Student: How does a small protein grip a surface where greasy side chains and an exposed strand edge lie among arginines and other charges?

Tutor: It has to cover the nonpolar parts while leaving the polar groups with partners or water. Here that surface belongs to ferrous iron transport protein A from an Acidobacteriota bacterium. Both the structures and the binding effects are predictions, drawn from scoring modelled interfaces rather than from measurement.

Student: These are the sequences.

Target: MHLVSSSDGHRPLSSLREGEHGVVVEMRAPEPGRADRLLALGVTPGARVTMVQTFPGVVFLCDQTKLAVERRVADAILVGPRWNRS

Starting minibinder: GISFELYNSNRPPKDLGEATIILEGNILTIVDENGNVYKARLEDSDRILLERILEKADENTEIAAYVADGVIELIIKKDDDEIIFEIEIDPELQ

The predicted pose of the binder on its target:
Amino acid sequence: MHLVSSSDGHRPLSSLREGEHGVVVEMRAPEPGRADRLLALGVTPGARVTMVQTFPGVVFLCDQTKLAVERRVADAILVGPRWNRS
Amino acid sequence: GISFELYNSNRPPKDLGEATIILEGNILTIVDENGNVYKARLEDSDRILLERILEKADENTEIAAYVADGVIELIIKKDDDEIIFEIEIDPELQ
Repeated sequence: MHLVSSSDGHRPLSSLREGEHGVVVEMRAPEPGRADRLLALGVTPGARVTMVQTFPGVVFLCDQTKLAVERRVADAILVGPRWNRS
Repeated sequence: GISFELYNSNRPPKDLGEATIILEGNILTIVDENGNVYKARLEDSDRILLERILEKADENTEIAAYVADGVIELIIKKDDDEIIFEIEIDPELQ
């Protein structure tokens, strides 16, 4: 069994291009309070996200809410491909 | 449906009332209506974003400030467009 540093097909939210979609898979160890704030805003495994802009600041769309977070936080959110076929 | 239950978190944000927002260089300072002070250090990219948002603010812009779990949340609304700017409080600036 081979494991890469991130799960196969998963990548940091910060790596999405503007307009690109993803599905949240995991949040890797942001500070404990930060994880709770993100969960309260709907950033949970299974949430659908869209990159809105990568500069200035990381802004992404989650369930119709635009969220601006530090890049290190966006680096810690792993996303997989958005569902578009079975 | 059940989506409204998902926001019922165990730690709701603390509303800061009529707050003053001060951005000096990369230091964001929030002063709530009771005089409590919360400071965050921004990276350059985040400062530029926030500066642009604040420079575009007008009489139709609503900004609410909240604190929870060591995080400042600025909810900025204009013309049905909403963005939540989240930044961790810097305890060394306290």

How do they fit together?

Tutor: The binder's seventh strand pairs with the target strand around Lys66 and Ala68. Its first helix lies against the target loop from Phe55 to Gly57, and its fifth and sixth strands meet the target's Arg37. Each mutant is compared with the reference, the best binder so far.

Student: What happens with S45D and E73Y together?

Tutor: The predicted effect is strongly negative. In the starting design, the binder's helical Ser45 hydrogen-bonds to the backbone of target Gly57, while Glu73, on its sixth strand, forms a salt bridge with target Arg37. Tyrosine cannot supply that charge, which may matter, but the mutant has no reliable pose and neither mutation can be blamed alone.

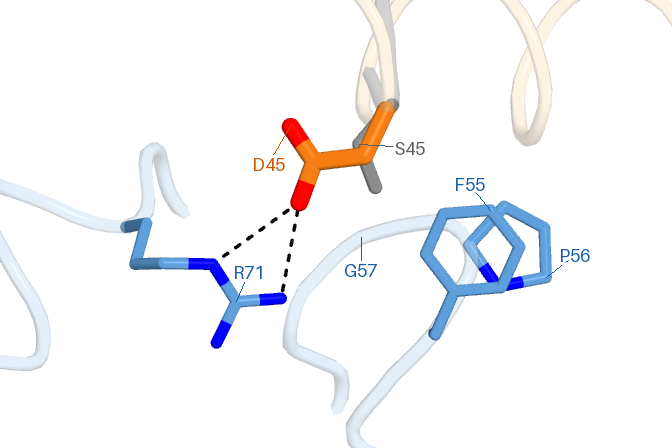
S45D beside target Phe55, Pro56, Gly57 and Arg71, with the old side chain gray, the new one orange and target residues blue. Only one of the repeated predictions is pictured each time, with dashes for its possible hydrogen bonds; the text goes by what most predictions agree on, which may be fewer bonds.

Student: What about D46T, in the first helix?

Tutor: It comes out ahead in the prediction and becomes the reference. The binder's Asp46 only grazes target Glu70, whereas threonine packs against it and makes a hydrogen bond. Replacing an acid near another acid with a neutral donor plausibly helps. The binder's Glu43 also gains contact with Glu70, although Ser45 loses its bonds to target Gly57.

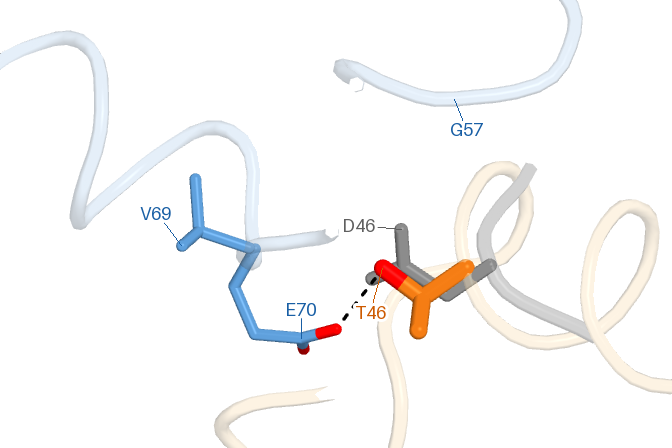
D46T with target Gly57, Val69 and Glu70.

Student: And E43Y, in the loop before that helix?

Tutor: That mutant is much less likely to bind, by the model. The binder's Glu43 hydrogen-bonds to the backbone of target Arg71 and Arg72 and forms a salt bridge with Arg72. A bulky, neutral ring probably cannot replace that anchor, and no dependable pose emerges.

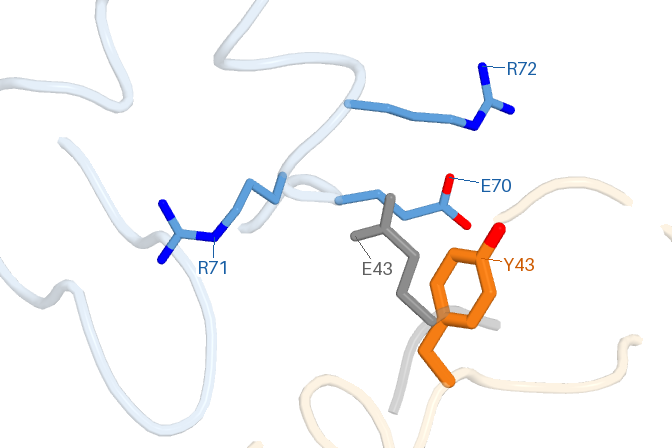
E43Y with target Glu70, Arg71 and Arg72.

Student: How does S45A with L49I fare?

Tutor: The calculation strongly disfavors it. Both sit in the binder's first helix, where Ser45 now scarcely reaches the target and Leu49 rests on target Pro56 and Gly57. Isoleucine branches closer to the backbone and might fit poorly, but with two mutations and no trustworthy pose, that is a guess.

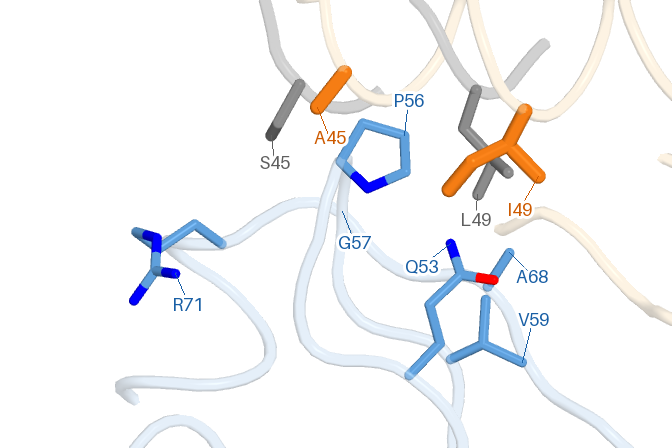
L49I and S45A near target Pro56, Gly57 and Arg71.

Student: What do P13Q and F85L do?

Tutor: The prediction is essentially unchanged, so the reference stays. The binder's loop residue Pro13 only brushes target Arg37, and glutamine makes no lasting contact. On the pairing strand, leucine packs against target Ala68 just as Phe85 does, suggesting that the ring is dispensable.

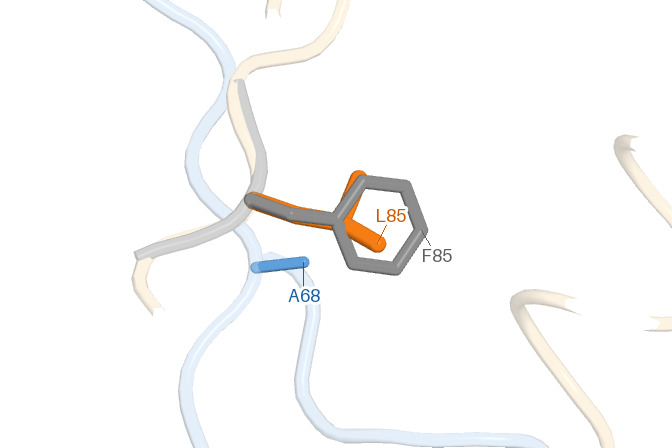
F85L beside target Ala68.

Student: Suppose we combine L42K and I84M?

Tutor: The pair comes out far behind in the prediction. The binder's loop residue Leu42 hardly meets the target. Ile84, on the pairing strand, packs on target Thr65 and Leu67 and makes backbone hydrogen bonds with Lys66 and Ala68. Methionine might support the strand less well, or lysine might disturb the binder's fold; without a credible pose, the cause stays open.

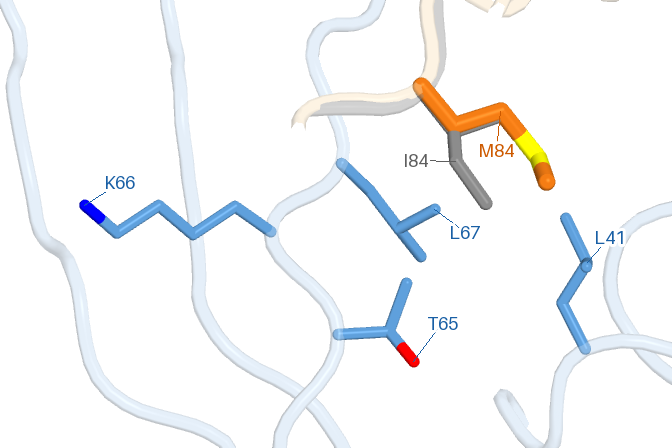
I84M with target Leu41, Thr65, Lys66 and Leu67.

Student: And R52D with F85I?

Tutor: The predicted effect is negative. Isoleucine keeps the contact with target Ala68. In the binder's helix, though, Asp52 gives up arginine's packing on target Pro56, and Leu49 loses touch with target Gly57. A looser helix contact could explain it, but the mutations are not separated.

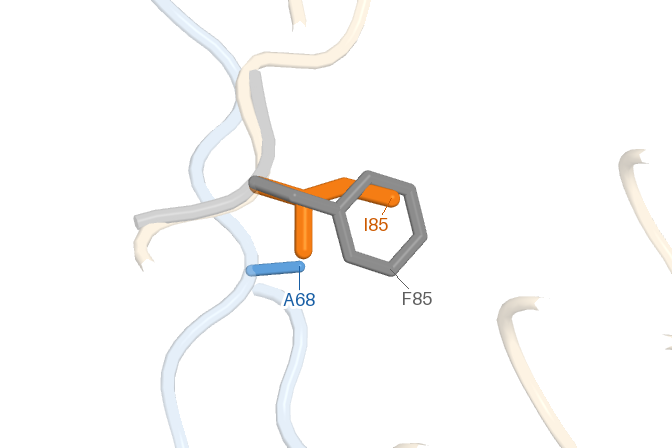
F85I beside target Ala68.

Student: What about S45D with E86F?

Tutor: This pair is favored by the calculation and becomes the reference, keeping Thr46. On the binder's pairing strand, Glu86 packs only on target Leu41. Phenylalanine keeps the backbone bond to target Ala68 and nestles among Leu38, Leu41, Val69, Val73, Arg34 and Arg37. Those hydrophobic residues and arginine stems seem to form a pocket suited to a ring.

Meanwhile, the binder's Asp45 packs along the target loop, hydrogen-bonds to the Gly57 backbone and forms a salt bridge with Arg71. Either mutation may contribute. Aspartate is evidently tolerable here, so its earlier failure may reflect E73Y or the absence of Thr46.

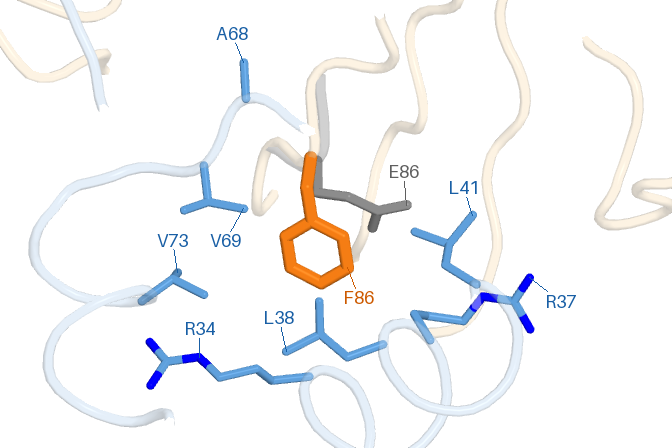
E86F with target Arg34, Arg37, Leu38, Leu41, Val69 and Val73.

Student: What does I27V do, in the third strand?

Tutor: It comes out level in the prediction and is not kept. Neither side chain has steady contact with the target, and the binder apparently tolerates losing a methyl group there.

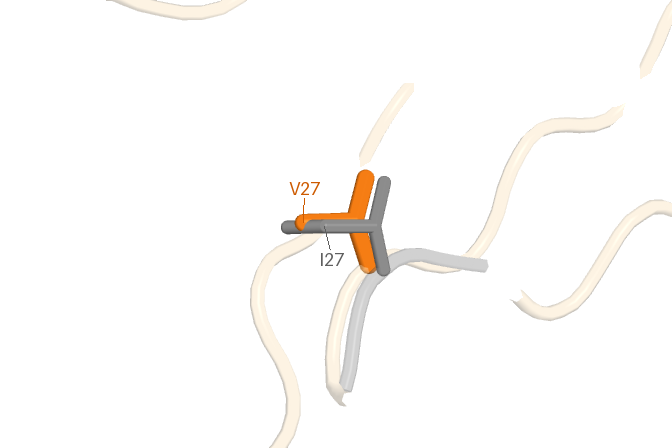
I27V, with no target residue close enough to draw.

Student: How about F85W and E88A, both on the pairing strand?

Tutor: By the model, binding becomes far less likely. Tryptophan still packs on target Ala68, but alanine loses the salt bridges from the binder's Glu88 to target Arg34 and Arg72. That loss is a natural suspect. Tryptophan's bulk could also matter, since the binder's Ile83 and Phe86 lose contact with target Val59 and Leu41, respectively.

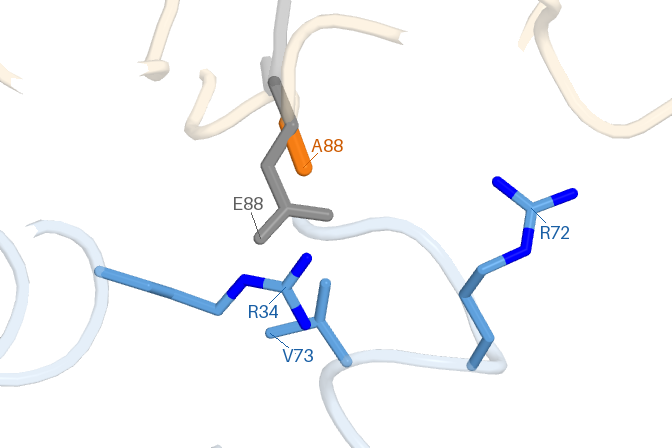
E88A with target Arg34, Arg72 and Val73.

Student: And R41E with I84T?

Tutor: The predicted effect is neutral, and the reference stands. Position 41, on the binder's fourth strand, stays at the fringe of target Glu70 and Arg72 with either charge. Thr84 loses packing on target Thr65 but keeps Leu67 and the backbone bonds. Threonine is branched like isoleucine, which may preserve the strand pairing.

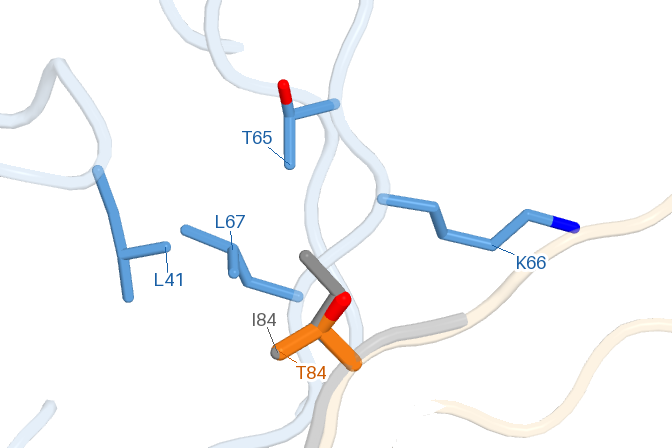
I84T with target Leu41, Thr65, Lys66 and Leu67.

Student: What about F85M alone?

Tutor: The calculation neither favors nor disfavors it, so Phe85 remains. Methionine also rests on target Ala68. As with leucine, a moderately sized nonpolar side chain seems sufficient.

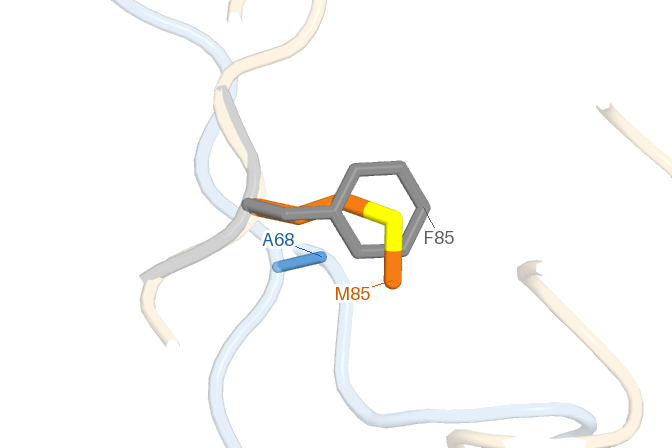
F85M beside target Ala68.

Student: How do R41Q and R52E fare together?

Tutor: They finish about even with the reference in the prediction and are not adopted. Both binder positions are peripheral before and after, 41 near target Glu70 and Arg72, and 52 near target Pro56. A negative charge at 52 is therefore tolerated in this setting, so charge alone may not explain the R52D mutant.

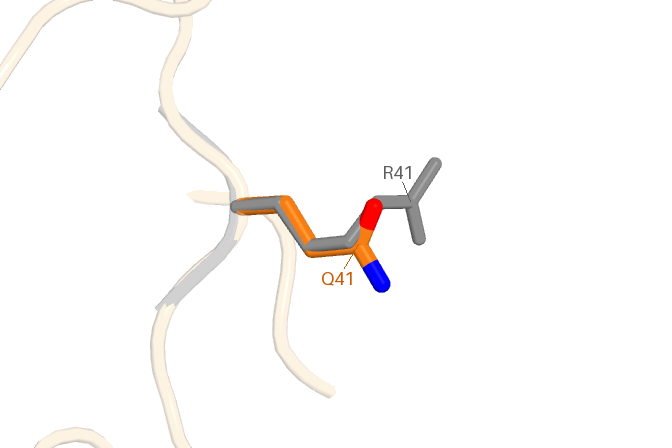
R41Q, with no target residue within drawing range.

Student: And L49K, in the first helix?

Tutor: It falls far behind in the prediction. The binder's Leu49 packs against target Pro56, and with lysine no convincing pose is found. Putting a charge at this nonpolar contact is probably costly. Together with the isoleucine mutant, this hints that leucine's shape matters too.

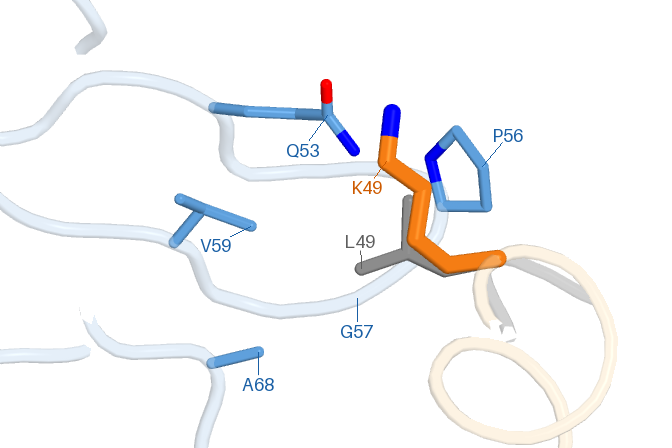
L49K laid onto the reference pose, near target Gln53, Pro56, Gly57 and Val59.

Student: What happens with F86G?

Tutor: It is disfavored by the calculation. Glycine retains the backbone bond to target Ala68 but leaves the pocket empty, and the binder's Ala68 and Asp69 lose their packing on target Arg37. This single mutation supports a real role for the ring, though glycine may also loosen the strand.

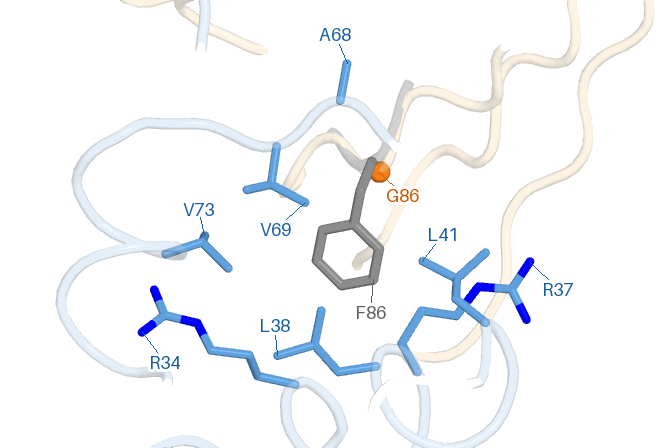
F86G with target Arg34, Arg37, Leu38, Leu41, Val69 and Val73.

Student: And D69N with I83G?

Tutor: The predicted effect is heavily negative. In a binder loop, asparagine removes a like-charge pairing with target Asp36 but loses the packing on Arg37. On the pairing strand, Ile83 covers target Val59, Lys66 and Ala68, while glycine scarcely reaches Ala68. The pose shifts, and the binder's Glu43 leaves target Glu70. Lost packing is a likely cause, though neither mutation is isolated.

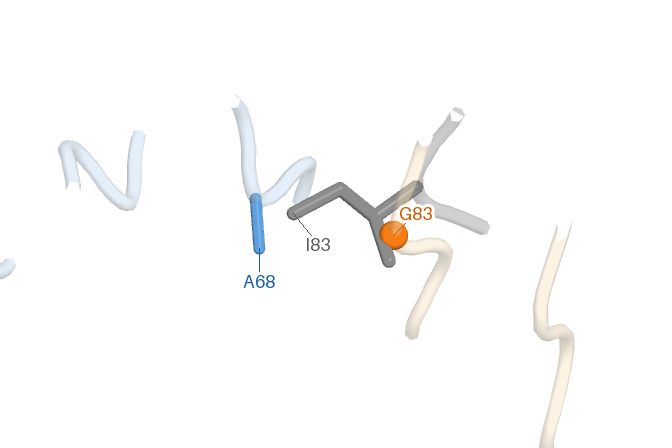
I83G near target Ala68, with the old binder laid onto the new pose.

Student: Which design is best overall?

Tutor: The one carrying S45D, D46T and E86F. It comes out far ahead of the start in the prediction, with a confidently modelled interface.

Final design: GISFELYNSNRPPKDLGEATIILEGNILTIVDENGNVYKARLEDDTRILLERILEKADENTEIAAYVADGVIELIIKKDDDEIIFFIEIDPELQ

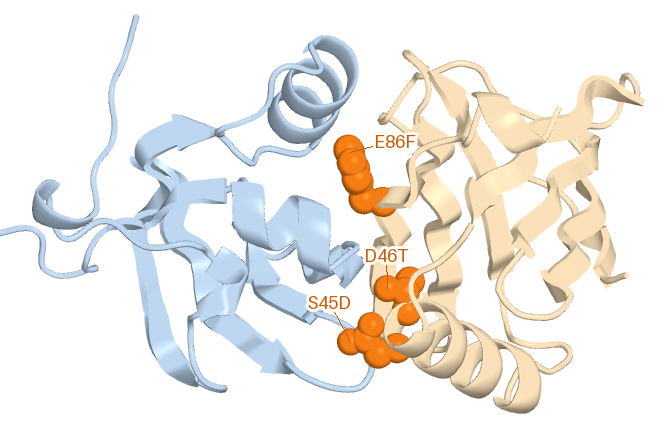
The final complex, with the target pale blue, the binder pale orange and side chains differing from the start as orange spheres.

Student: So what does this target want from a binder?

Tutor: The predictions favor a strand paired with target Lys66 and Ala68, carrying nonpolar bulk at binder position 83, a branched residue at 84 and phenylalanine at 86 for the pocket by target Leu38 and Leu41. In the binder's helix, they favor threonine at 46 facing target Glu70 and leucine at 49 on target Pro56.

The favored design also meets the target's basic residues with acids: Glu43 with Arg72, Asp45 with Arg71, Glu73 with Arg37, Asp81 with Lys66, and Glu88 with Arg34 and Arg72. Of these, only Glu43 is tested alone. Binder positions 27, 41 and 85 allow some latitude. The predictions argue against tyrosine at 43, lysine at 49, emptying the pocket at 86 and, less certainly, stripping the side chains from 83 or 88.